Side-chain replacements in a minibinder against a Marispirochaeta glutaredoxin domain

The target was a glutaredoxin domain-containing protein from Marispirochaeta, and the binder was an 85-residue miniprotein. Every structure and binding effect described here was computed, and none was measured.

Target sequence: MKADYTKPEGGLETPELTLYGLSFCDHCREAKELLESMGLSFRYLQVDRLPKKEIVRIKRKIEPAGGKSIVYPVLKTDNDFLYGFDQTIWQQKLRQAAEVR

Starting binder: GPEGEYDMFIVNLNPKMPRAEARRLLRRMAEAAKRLGIKRVEVQRSPHFRLSDAELRADLLEIMREVGLDPSTFEIEFPEAALAR

A model of the two together, with the target as the first chain:
């Protein structure tokens, strides 16, 4: 696999969350900090630092339905994608997912 | 080719970002592009972003000149926002 994921500290088990960000993205940093502050295990991928053909492949994987533009950061959960950081929405969704598990 | 595979940046501008903040972000990107020899950027923005693509292009070209990038060697892409009207 050509994708290069950046892991948070610690030897975490199989990640259930993937955060997709960009090199120049303040909201991506804020999202990463939120996940860390909640103690969540996640993989972090800077999409624009991948090889060109991998950028295309990843964009197709994470793009929203209906051909809409990708709004970074993107958080992939087990069954869903969140597009664009919103602290309240992301906290609510992530707490809800943790309780159901 | 490892280095040839890393030939662009993607910049994301949200709808509430002030123009001054957007310009600062674009400048940080342009400075990095100059150092790394990167010659292509994809500018992603909300369909409700306050500046048109033409205005964003003009701002980026001005920034490139300020940082010493030759705009003629640089590709600026604005992917089409796929929104229902």
């Amino acid at each position: 696999m050509k994708a290069d994921y950046t892991k948070p500290e610690g030897g975490l088990e199989t990640p259930e969350l993937t955060l997709y960000g960009l090199s120049f993205c303040d909201h991506c940093r804020e999202a990463k900090e939120l996940l860390e502050s909640m103690g969540l295990s996640f993989r972090y991928l800077q999409v624009d630092r991948l090889p060109k053909k991998e950028i295309v492949r990843i964009k197709r994987k994470i793009e929203p339905a209906g051909g809409k533009s990708i709004v970074y950061p993107v958080l992939k959960t087990d069954n869903d994608f969140l597009y664009g950081f919103d602290q309240t929405i992301w906290q609510q969704k992530l707490r809800q997912a943790a309780e159901v598990r | 080719g490892p280095e040839g595979e890393y030939d662009m940046f993607i910049v994301n501008l949200n709808p509430k970002m002030p123009r001054a903040e957007a310009r600062r972000l674009l400048r940080r990107m342009a400075e990095a592009a100059k150092r790394l020899g990167i010659k292509r950027v994809e500018v992603q923005r909300s369909p409700h972003f306050r500046l048109s693509d033409a205005e964003l292009r003009a701002d980026l070209l001005e920034i490139m000149r300020e940082v010493g990038l030759d705009p003629s060697t640089f590709e600026i892409e604005f992917p089409e926002a796929a929104l229902a009207r």

The site on the target included loop residues L22 to C25, P51 and K68 to Y72, along with helical residues D26, H27, D48, R49, K52, I55 and K59. The binder met it with two strands, its first helix and several loops. Each variant was compared with the parent sequence, meaning the best design up to that point.

1. N to W at position 12 made predicted binding stronger. On the binder's first strand, asparagine had rested against target Y72. Tryptophan reached target C25 and V71 as well, and its backbone formed a hydrogen bond with that of target F24, while binder V11 gained contact with F24. The broad ring probably covered this largely nonpolar patch better. W12 was carried forward.

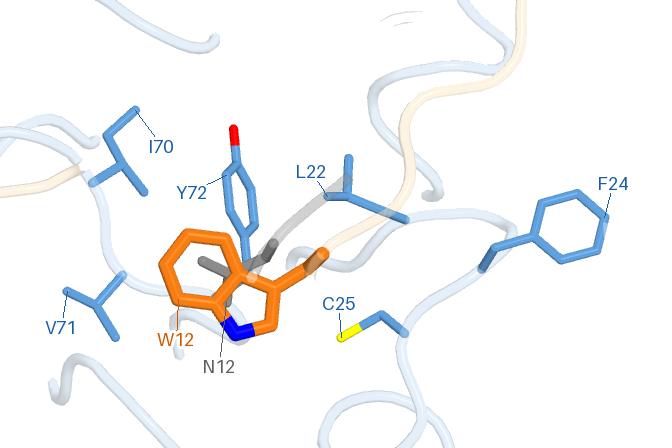
N to W at position 12 near target F24, C25, V71 and Y72, with the old side chain gray, the new one orange and target residues blue. Here and below, any dashes link polar atoms that lie close in one sampled model; the text counts only contacts that most of the models share.

2. What A to Q at position 82 did, basically, was reduce predicted binding. This loop alanine had only grazed target S69 and V71, and glutamine made no lasting contact. A longer polar side chain may have fitted less easily, though such faint contacts explain little.

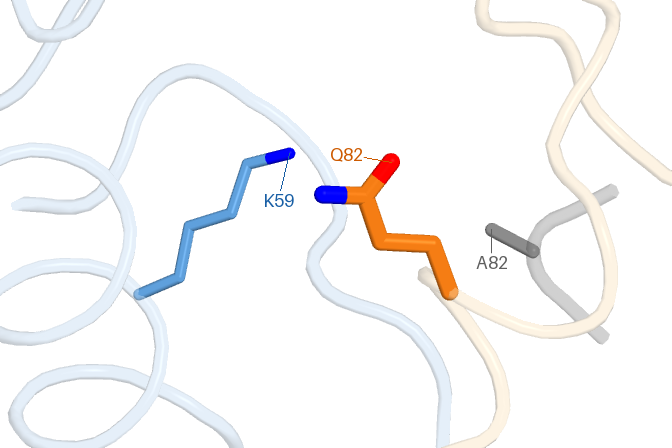
A to Q at position 82, with the old binder laid onto the new pose and target K59 drawn.

3. With R to N at position 28, the variant's predicted hold on the target was far looser than the parent's. From the first helix, arginine had lain against target F24 and formed a salt bridge with target D26. The variant had no reliable bound arrangement. Short, neutral asparagine presumably could supply neither the reach nor the charge.

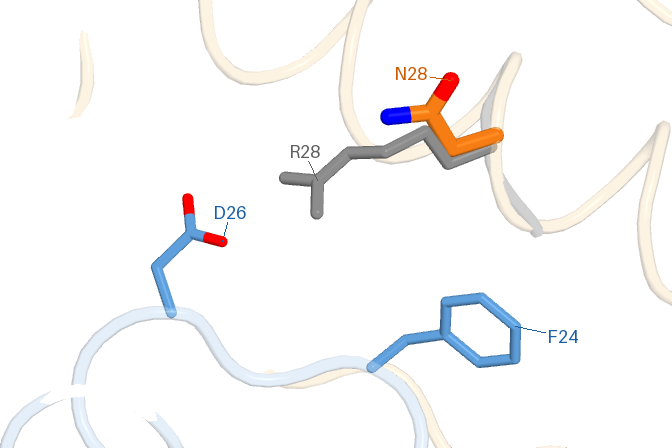
R to N at position 28 near target F24 and D26, with the variant laid onto the earlier pose.

4. Once M to T at position 17 was introduced, the binder was predicted to bind more loosely. The loop methionine had brushed target D26. Threonine kept no consistent contact, although binder P47 now met target V71. These small changes did not clearly account for the loss.

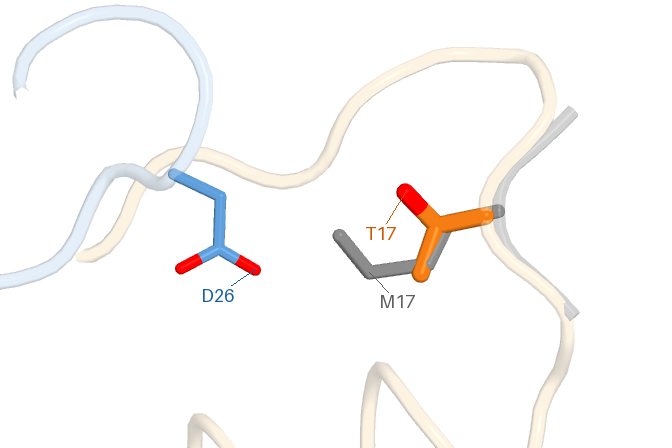
M to T at position 17, shown with target D26.

5. I'd call F to M at position 9 a loser for predicted binding. Phenylalanine on the first strand had sat against target S23 and F24, whereas methionine kept only F24. A flat aromatic ring probably matched this surface better than a flexible chain did.

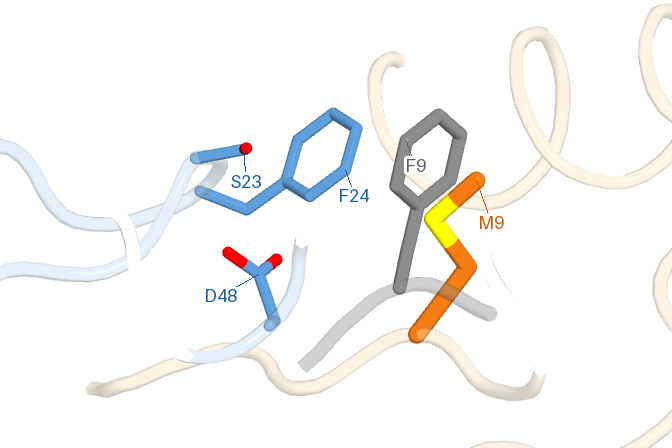
F to M at position 9 near target S23, F24 and D48.

6. L to E at position 83 made predicted binding essentially no different. Leucine, in the binder's tail, had skimmed target K68 and S69. Glutamate found no steady partner despite the lysine's opposite charge, suggesting that this position contributed little. The parent kept its leucine.

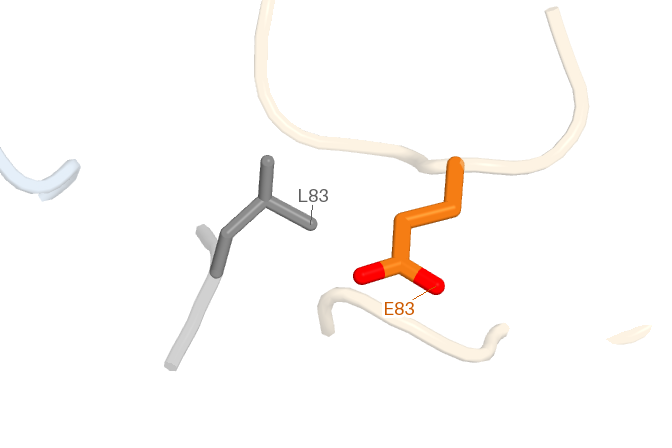
L to E at position 83, with the old binder laid onto the new pose and no target residue close enough to draw.

7. What M to E at position 8 did was sharply reduce predicted binding. The loop methionine had nestled against target I55, and with glutamate the binder could not be placed with confidence. The likely cost was putting a charge, which prefers water, against a hydrocarbon side chain.

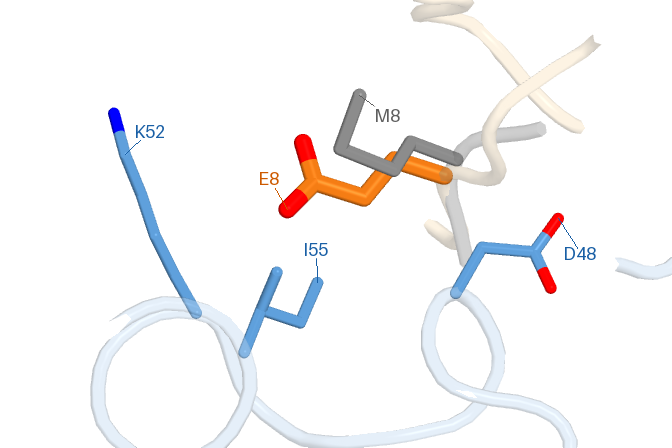
M to E at position 8 near target D48, K52 and I55, with the variant laid onto the earlier pose.

8. Judged against the parent sequence, the variant with E to G at position 42 had a much looser modelled hold. Glutamate on the second strand had formed a salt bridge with target K59, and no dependable complex emerged without it. Glycine removed the charge and may also have made the strand too flexible.

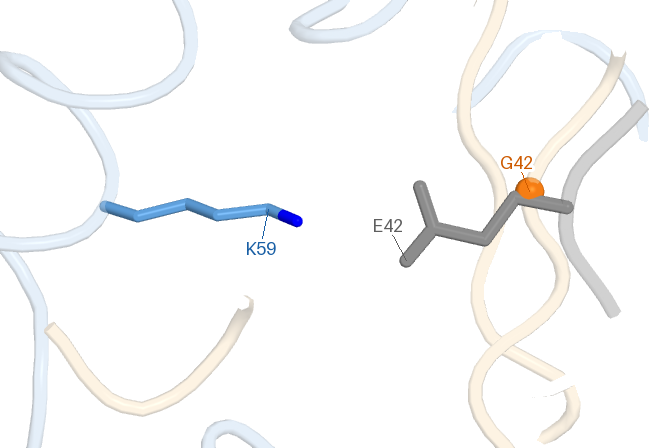
E to G at position 42 near target K59, with the variant laid onto the earlier pose.

9. With N to V at position 14 in place, the binder was expected to bind far more loosely. This loop asparagine had both touched and hydrogen-bonded to target H27. The valine variant's placement was uncertain. Valine is similar in size but has no side-chain hydrogen-bonding group, so the polar amide probably mattered.

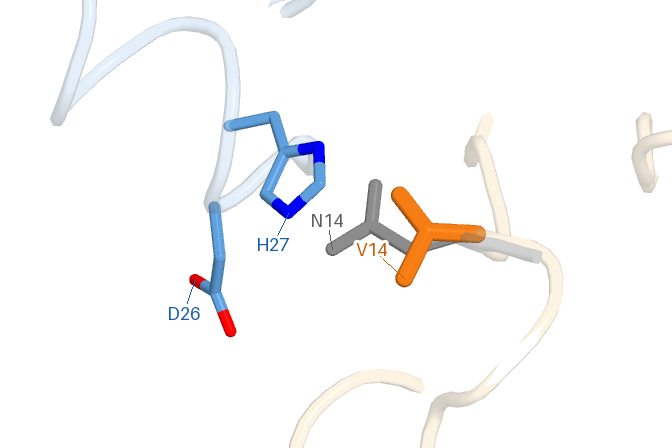
N to V at position 14 near target D26 and H27.

10. I'd count M to K at position 8 as a heavy loss for predicted binding. Methionine's contact with target I55 again gave way to an unreliable complex. Since both charge signs fared badly, I inferred that this spot needed a nonpolar side chain.

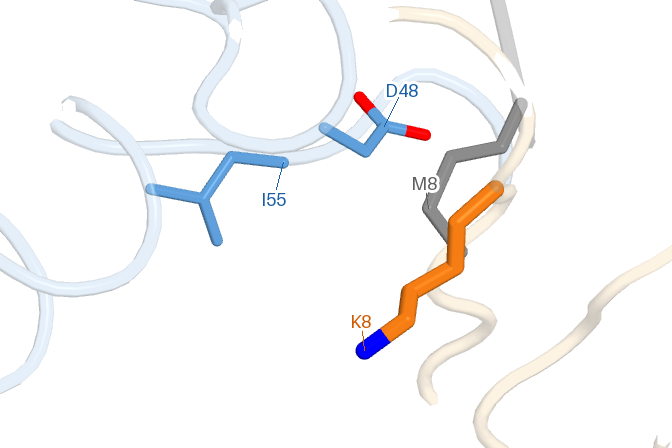
M to K at position 8 near target D48 and I55.

11. E to K at position 42 made predicted binding much weaker. It put a positive charge where glutamate had paired with target K59, and no trustworthy binding arrangement was found. Repulsion was plausible, but glycine had also done badly, so losing the salt bridge may have been enough.

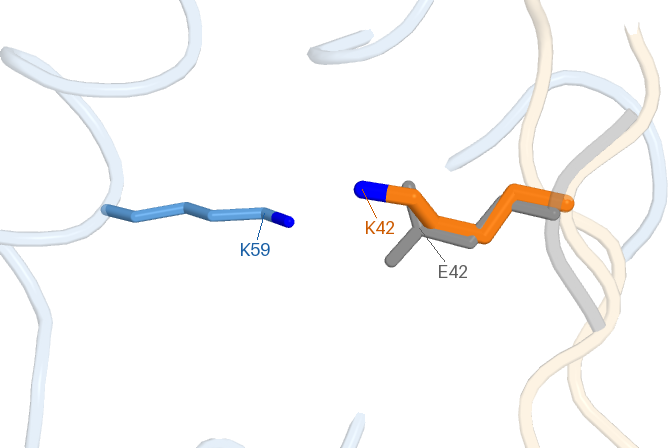
E to K at position 42 near target K59, with the variant laid onto the earlier pose.

12. The effect of L to F at position 25 was to reduce predicted binding. Leucine on the first helix had leaned on target F24. Phenylalanine touched C25 and D26 too, but binder E21 now lay close to the similarly negative target D26. The larger ring may have shifted the helix enough for that repulsion to outweigh the extra contact.

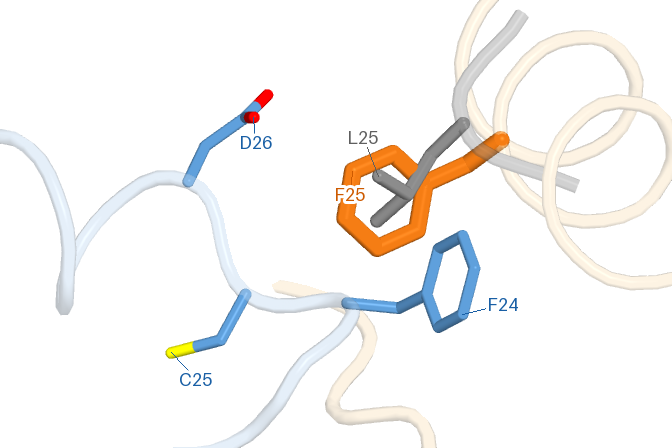
L to F at position 25 near target F24, C25 and D26.

13. Compared with the parent sequence, L to K at position 25 gave a far looser predicted hold. Leucine had offered target F24 a compact nonpolar partner, while the lysine variant settled into no convincing position. Taken with the phenylalanine result, this suggested that both size and hydrophobicity counted here.

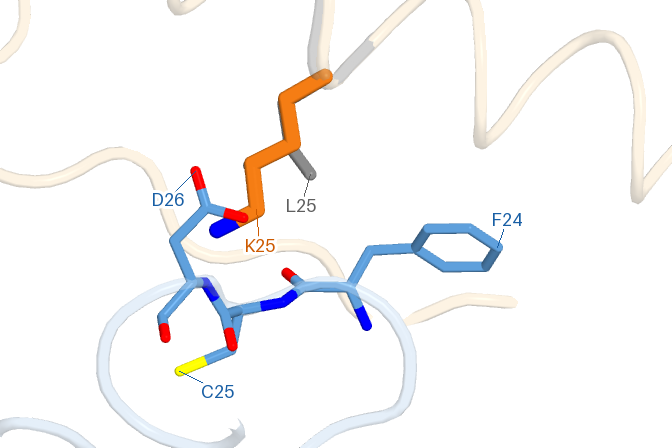
L to K at position 25 near target F24, C25 and D26, with the variant laid onto the earlier pose.

14. After W to L at position 12, the binder was predicted to bind much more loosely. Tryptophan had spanned target C25, V71 and Y72, with a backbone hydrogen bond to F24, whereas leucine yielded no reliable complex. Even the original asparagine had supported a bound arrangement, so hydrophobicity alone seemed insufficient. Leucine lacks both the broad ring and any polar side-chain group.

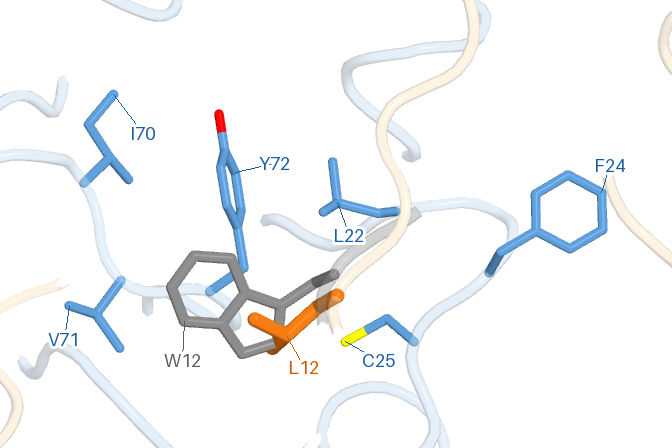
W to L at position 12 near target F24, C25, V71 and Y72.

15. I'd call R to E at position 40 a big winner for predicted binding. Arginine on the second strand had sat near target K52, positive beside positive, and glutamate formed a salt bridge with it instead. Binder Y6 gained contact with target D48 and a hydrogen bond to R49, and binder D7 hydrogen-bonded to the target's K52 backbone. Binder F9 lost its contact with target S23. Turning repulsion into attraction probably let the neighboring loop settle too. E40 was carried forward.

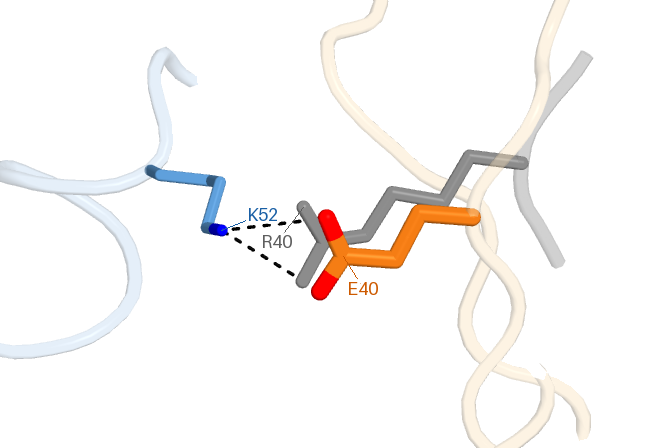
R to E at position 40, shown with target K52.

16. E to P at position 80 made predicted binding stronger. The loop glutamate had made only glancing contact with target S69. With proline, the binder's backbone hydrogen-bonded to that serine, and binder P15 gained contact with target H27. Proline restricts backbone motion and may have held its carbonyl in a suitable orientation. P80 was kept.

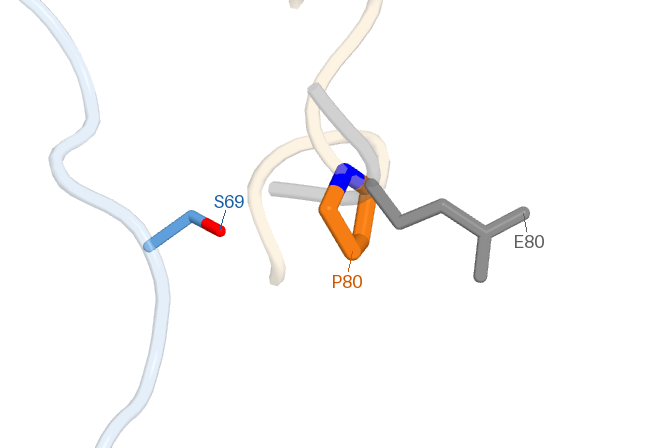
E to P at position 80, shown with target S69.

The best design overall combined W12, E40 and P80. It was predicted to bind far better than the starting binder, with a confidently modelled interface.

Final binder: GPEGEYDMFIVWLNPKMPRAEARRLLRRMAEAAKRLGIKEVEVQRSPHFRLSDAELRADLLEIMREVGLDPSTFEIEFPPAALAR

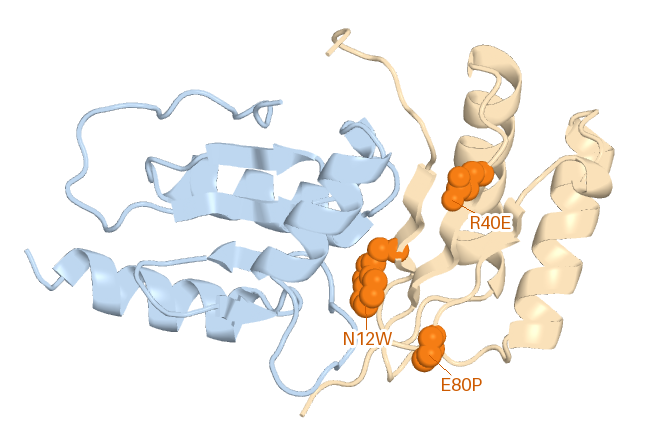
The whole final complex, with the target pale blue, the binder pale orange and the side chains that differ from the start as orange spheres.

The predictions favored a nonpolar core around target F24, formed by binder F9, V11, L25, M29 and A32, with phenylalanine preferred at 9 and leucine at 25. They favored tryptophan at 12 against target C25, V71 and Y72, where it also hydrogen-bonded to the Y72 backbone in the final model. Nonpolar M8 covered target I55, and I10, which was never varied, met target L22 and D48.

Around that core, the predictions favored matched polar partners: binder R28 for target D26, N14 for H27, and glutamates at 40 and 42 for K52 and K59. Proline at 80 suited the contact with target S69. They argued against charge at 8, lysine or a bulky ring at 25, leucine at 12, positive residues at 40 or 42, and losing the polar partners at 14, 28 or 42. Even the lightly engaged M17 and A82 were preferred over their replacements, while position 83 appeared tolerant.